Variants of a nanobody against a PPOX class F420-dependent oxidoreductase

The target was a PPOX class F420-dependent oxidoreductase from Actinomycetota.

Target sequence: MPPTFADIAKSRYVLLTTFTKDGRPKPTPIWAAPDRDRLLVITEEKSWKVKRIRNNPQIMLAACDVRGRPKSDPVEATAAILDKSHTAAVYDAIGKRYGILGRVFNWFSKLRGGMENNVGLELRPAR

Starting nanobody, numbered sequentially along the chain: EVQLVESGGGLVQPGRSLTLSCAASGFTVSNALMGWYRQAPGKQRELVAAILGGPGFYADSVKGRFTISRDNAKNSIYLQMNSLRPEDTALYYCARIKLYSGGFPSYYWGQGTQVTVSS

All structures and binding outcomes were predicted from models of the complex, and none was measured.

(1) A50Y/A59V, in CDR2, ranked lower than the starting design, which remained the parent. Both alanines had grazed the target's Ile100, and Ala50 also its Val104. The mutant could not be placed reliably. Larger side chains may have crowded this helix, but neither edit was tested alone.

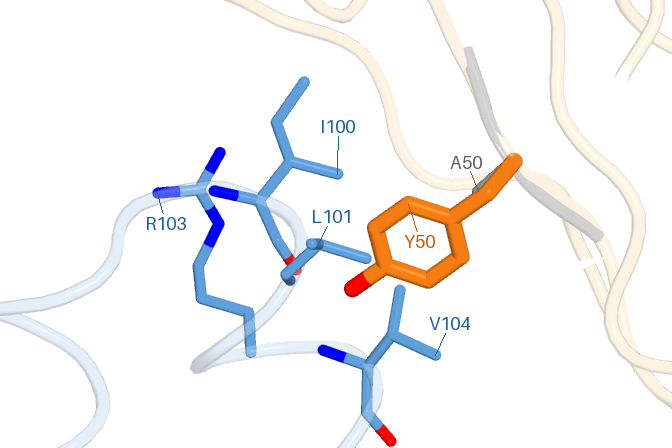
A50Y overlaid on the parent's pose near target Ile100 and Val104, with the old side chain gray, the new one orange and target residues blue. Each close-up shows one of several predicted models, with close polar atoms joined by dashes; only those that persist from model to model count as bonds in the text.

(2) G102T, in CDR3, ranked higher and became the parent. Glycine had only brushed the target's Trp31, whereas threonine rested against its strand residues Ile30 and Thr43. The binder's Ser101 and Phe104 also gained packing on target Glu44 and Ile30, respectively. A small branched side chain probably filled vacant space and steadied the loop.

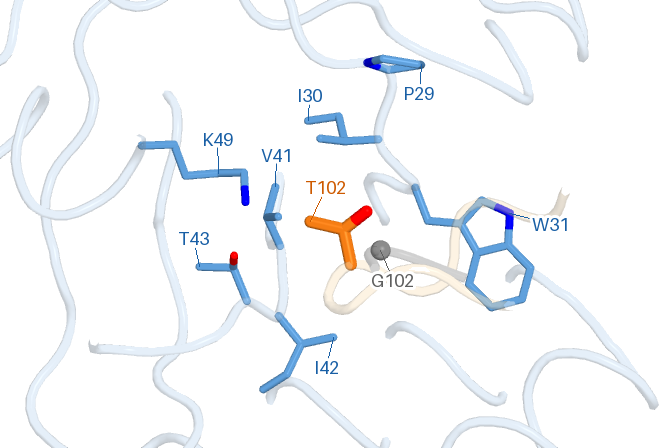
G102T among target Ile30, Trp31 and Thr43.

(3) The CDR3 mutant T102F/P105W ranked far lower and was discarded. In the parent, Thr102 had met target Ile30 and Thr43, and Pro105 had lain against target Tyr13, Trp31 and Leu101. No dependable pose emerged with the two aromatics, suggesting that one or both did not fit.

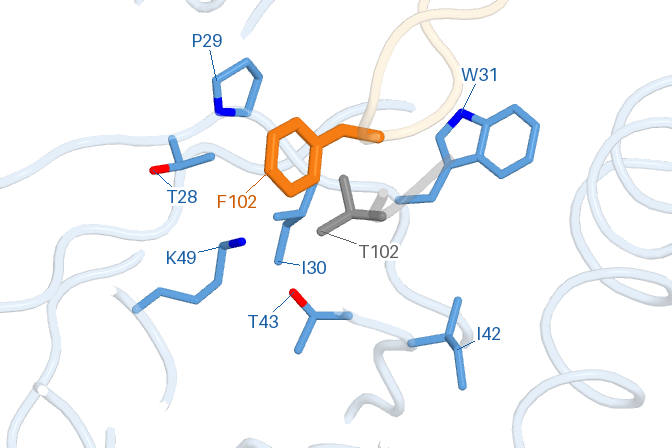
T102F with target Pro29, Ile30, Trp31 and Thr43.

(4) G103W, in CDR3, ranked lower and was not kept. Glycine had lightly touched target Trp31 and Phe105; tryptophan packed against both and reached Ile42, Tyr91 and Ser109. Although contacts formed elsewhere too, the binder's Leu99, Thr102 and Pro105 each lost one, so accommodating the ring may have displaced its neighbours.

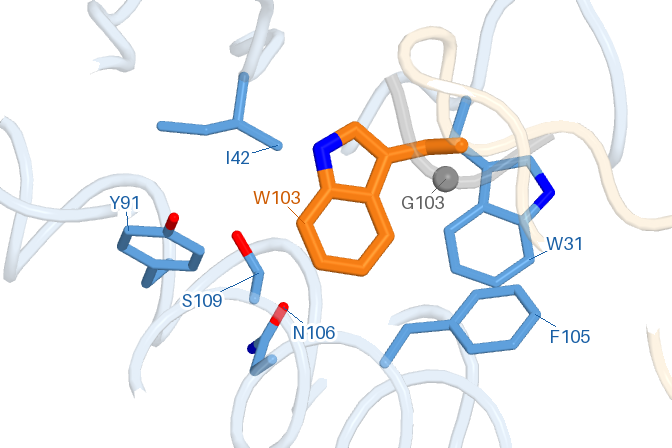
G103W with target Trp31, Ile42, Tyr91 and Phe105.

(5) With G53K in CDR2, the mutant ranked higher and replaced the parent. Lysine, like glycine, only skimmed the target's Trp107, and the binder's Pro55 lost its packing on that residue. The contacts did not explain the gain.

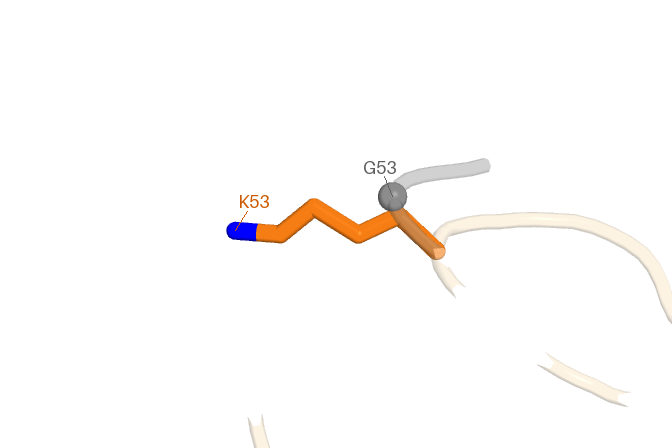
G53K, with no target residue near enough to be drawn.

(6) P55K/S101V ranked higher, and both edits were carried forward. In CDR2, Lys55 lay against target Trp107, where proline had no lasting contact, and Lys53 now reached target Phe108. In CDR3, Val101 packed against target Glu44 as serine had. Lysine's long aliphatic stem can suit aromatic faces, but the two edits' contributions could not be separated.

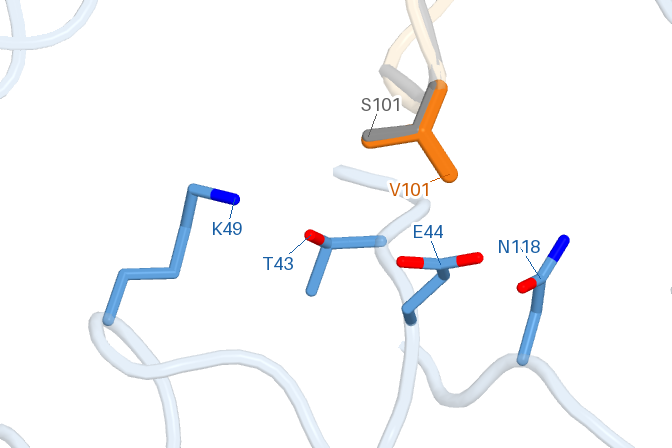
S101V beside target Thr43, Glu44 and Lys49.

(7) V101Y/T102I, in CDR3, ranked far lower, leaving the parent unchanged. Tyr101 lost valine's contact with target Glu44 and found no stable replacement. Ile102 exchanged target Ile30 and Thr43 for Pro29 and made a backbone hydrogen bond to Trp31. Together, the bulkier residues appeared to shift the loop along the target's strands.

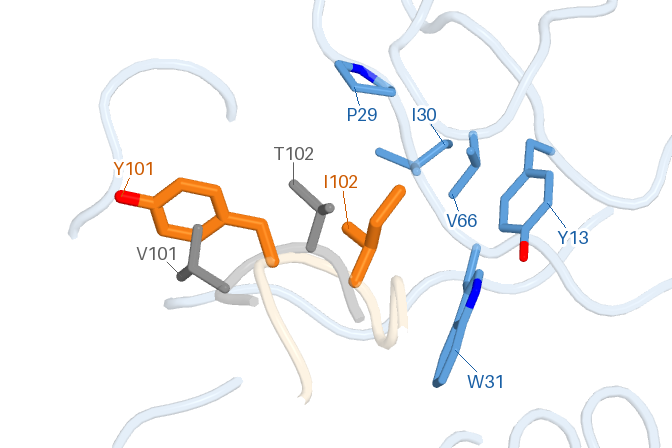
V101Y/T102I near target Pro29, Ile30 and Trp31, with the parent overlaid on the mutant's pose.

(8) The CDR3 edit Y100L ranked lower and was dropped. Tyrosine had made only glancing contact with target Phe105, and leucine did likewise with Phe105 and Pro29. So small a difference offered no clear explanation.

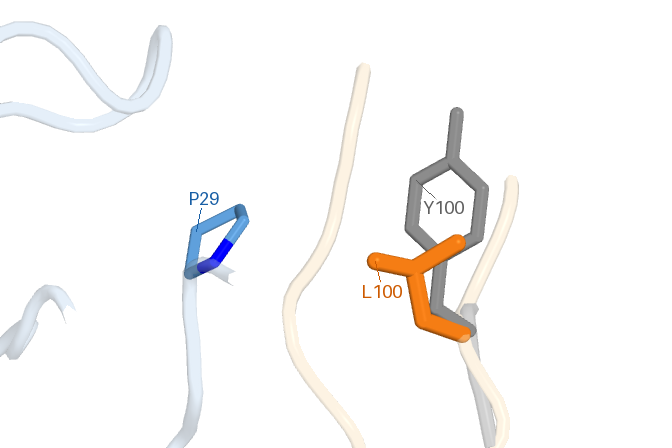
Y100L beside target Pro29.

(9) Y100G ranked higher and gave the next parent. Gly100 itself remained marginal to target Phe105, but the binder's Thr102 gained a hydrogen bond to the backbone of target Trp31, and its Phe104 gained packing on the same residue. Since leucine had not helped, glycine's backbone freedom seemed a likelier cause than smaller size alone.

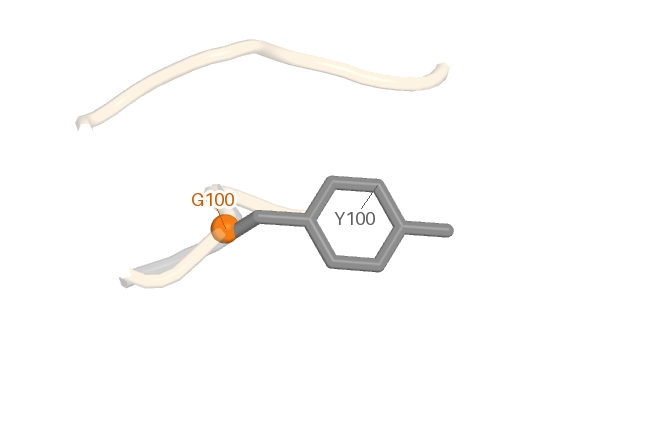
Y100G, with no target residue within drawing distance.

(10) P105W on its own ranked far lower and was rejected. Proline had nestled against target Tyr13, Trp31 and Leu101, whereas tryptophan met only Val66. Further along CDR3, Leu99 lost target Leu101 and Phe105, and Val101 lost target Glu44. The indole probably could not occupy proline's niche and unseated the loop.

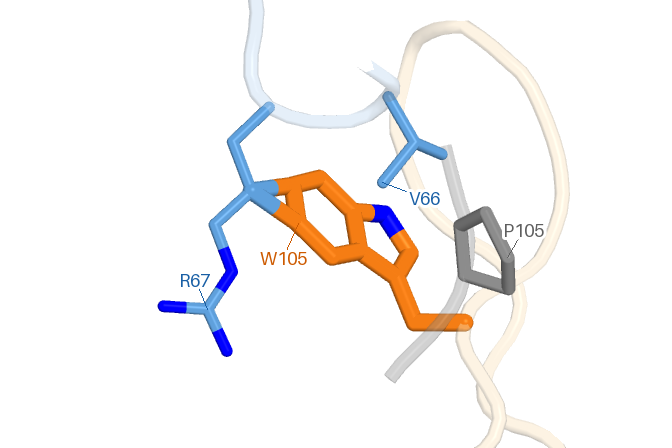
P105W near target Val66 and Arg67, with the parent superposed on the mutant's pose.

(11) F104W, in CDR3, ranked far lower, and the parent stood. Tryptophan kept phenylalanine's contacts with target Tyr13, Pro29, Ile30, Trp31 and Val66, and added Arg67 and Gly68. However, the binder's Thr102 lost its hydrogen bond and Leu99 left target Leu101, suggesting that the larger ring fitted at its neighbours' expense.

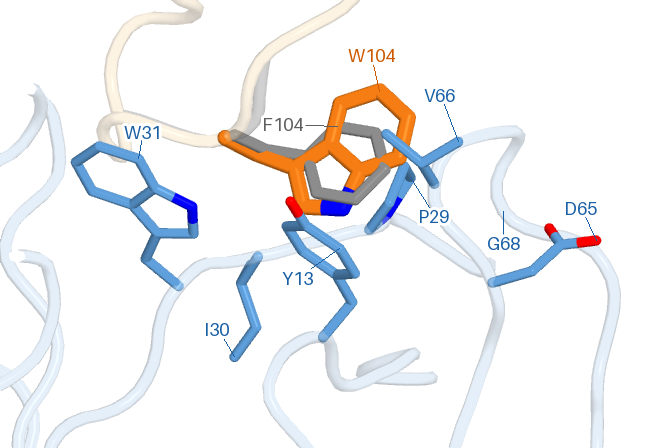
F104W among target Tyr13, Pro29, Trp31 and Val66.

(12) The P105T mutant ranked far lower and was set aside. Threonine only grazed the target residues that proline had packed against. The binder's Thr102 and Gly103 formed backbone hydrogen bonds to target Trp31, but Thr102 lost its earlier bond there and its packing on target Val41. Similar size apparently could not substitute for proline's ring.

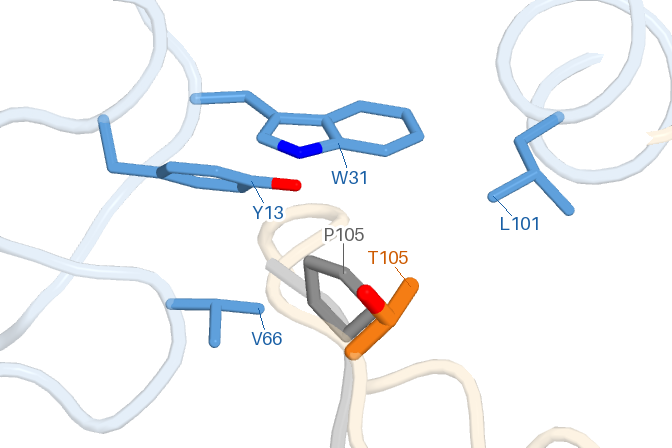
P105T with target Tyr13, Trp31, Val66 and Leu101.

(13) P105L ranked far lower and was not retained. Leucine merely brushed target Val66, while the binder's Leu99 and Thr102 again lost contacts. As aromatic, polar and aliphatic replacements had all fared poorly, proline's compact shape and constrained backbone probably mattered more than hydrophobicity.

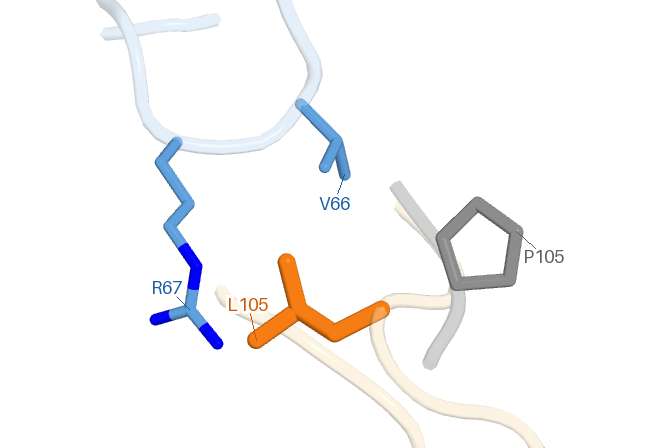
P105L near target Val66 and Arg67, with the parent laid over the mutant's pose.

(14) F104Y/Y107K, in CDR3, ranked far lower, and neither edit was kept. Tyr104 preserved phenylalanine's packing and hydrogen-bonded to the target backbone from Asp65 to Gly68. Lys107 gave up tyrosine's packing on target Val66 and scarcely reached Leu101. Either burying a hydroxyl or removing an aromatic contact could have been costly.

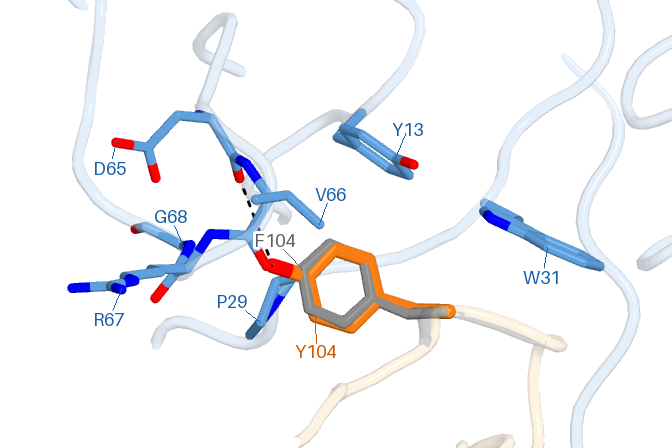
F104Y beside target Tyr13 and the loop from Asp65 to Gly68.

(15) With T102V, the mutant ranked far lower than the parent, which was retained. Threonine had packed against target Ile30 and Val41 and hydrogen-bonded to the Trp31 backbone; valine made only faint contacts. Because valine has nearly the same shape, with a methyl replacing the hydroxyl, the comparison pointed to that hydroxyl as an anchor.

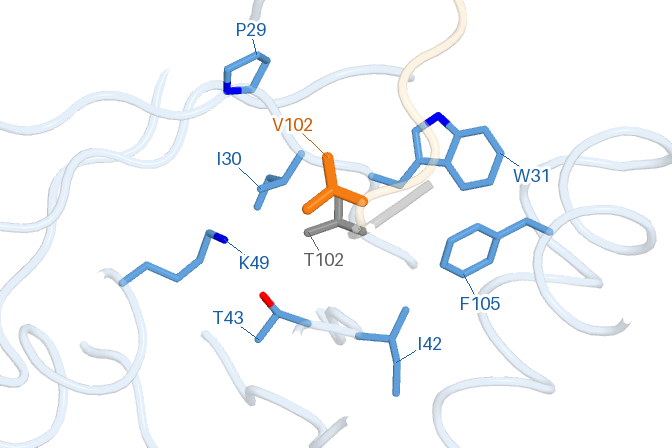
T102V among target Pro29, Ile30 and Trp31.

(16) T102I alone ranked far lower and was discarded. Isoleucine lacked the hydrogen bond and sat loosely by target Pro29, Ile30, Trp31 and Phe105, while the binder's Pro105 lost its packing on Trp31. Extra hydrocarbon seemed a poor match for a site offering a polar backbone group.

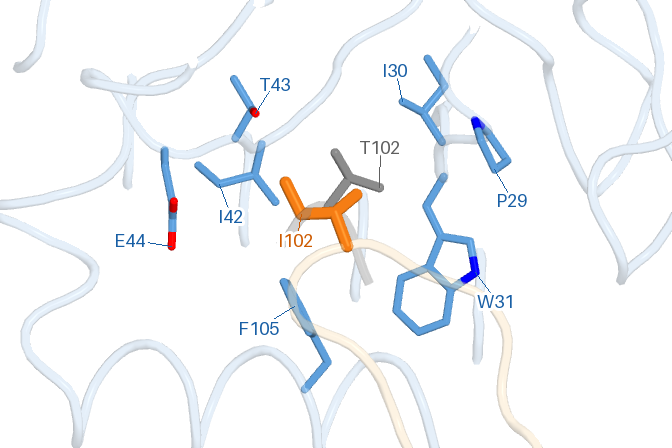
T102I with target Ile30, Trp31 and Phe105.

(17) G103K ranked far lower and was not adopted. Lysine pressed against target Trp31 and Phe105, which glycine had only skirted, but the binder's Leu99 lost target Leu101 and Phe105, and its Val101 lost target Glu44. As with tryptophan here, a large side chain appeared to disturb the surrounding loop.

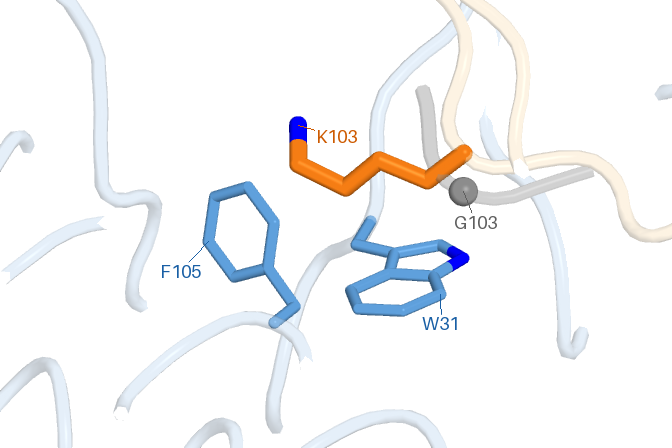
G103K near target Trp31 and Phe105, with the parent overlaid on the mutant's pose.

(18) F104R ranked far lower, so the parent was kept. Arginine still met target Tyr13, Pro29 and Val66 and hydrogen-bonded to the Val66 backbone, but no longer packed against Ile30 or Trp31. The binder's Thr102 also lost its hydrogen bond. A flexible, charged chain probably suited this largely nonpolar pocket less well than a phenyl ring.

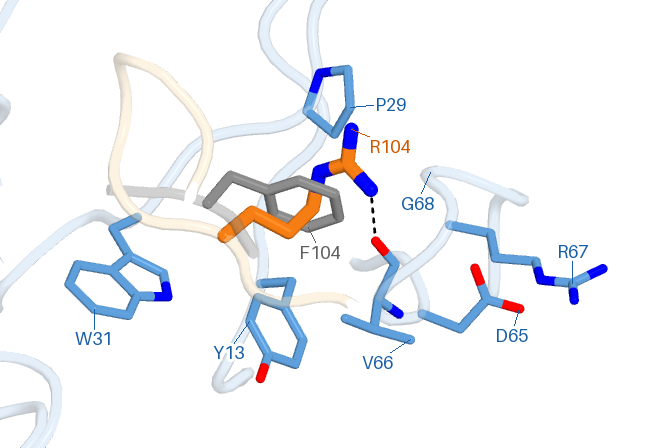
F104R among target Tyr13, Pro29, Trp31 and Val66.

The best design overall was mutant 9, which carried G53K/P55K/Y100G/S101V/G102T. It ranked far higher than the start, and its interface was predicted with confidence.

Final sequence: EVQLVESGGGLVQPGRSLTLSCAASGFTVSNALMGWYRQAPGKQRELVAAILKGKGFYADSVKGRFTISRDNAKNSIYLQMNSLRPEDTALYYCARIKLGVTGFPSYYWGQGTQVTVSS

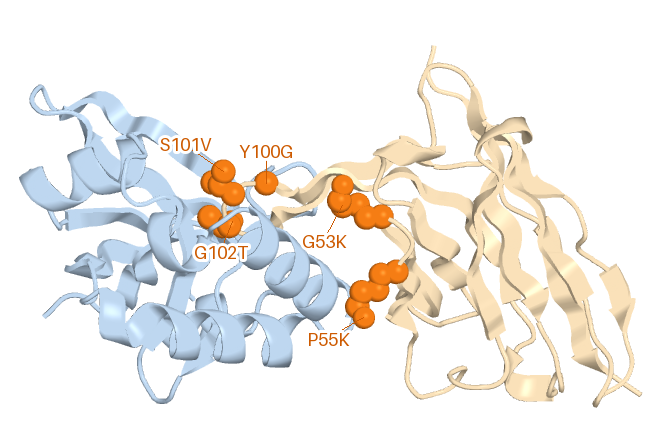
The final complex, with the target pale blue, the binder pale orange and side chains that differ from the start as orange spheres.

The predictions favored a closely fitted CDR3 against the target surface around Trp31. Binder position 102 called for threonine's small size and hydroxyl, 104 for a phenyl ring among target Tyr13, Pro29, Ile30, Trp31 and Val66, and 105 for proline. Glycine was preferred at binder positions 100 and 103, while Val101 and Tyr107 rested on target Glu44 and Val66, respectively.

In the favored model, the binder's hydrophobic Leu33, Leu47, Leu52, Phe57, Ile97 and Leu99 covered the target's helical stretch from Ile100 to Phe108. Its Lys53 and Lys55 lay against target Phe108 and Trp107, and its Tyr58 made a backbone hydrogen bond to target Arg103, although the binder's Lys63 placed a like charge near that arginine.

The predictions disfavored bulk at binder position 103, hydrophobic replacements for Thr102, a larger or charged residue at 104, every tested replacement of Pro105, and enlarging Ala50 and Ala59 together. Added contacts did not raise the ranking when the rest of CDR3 lost its fit.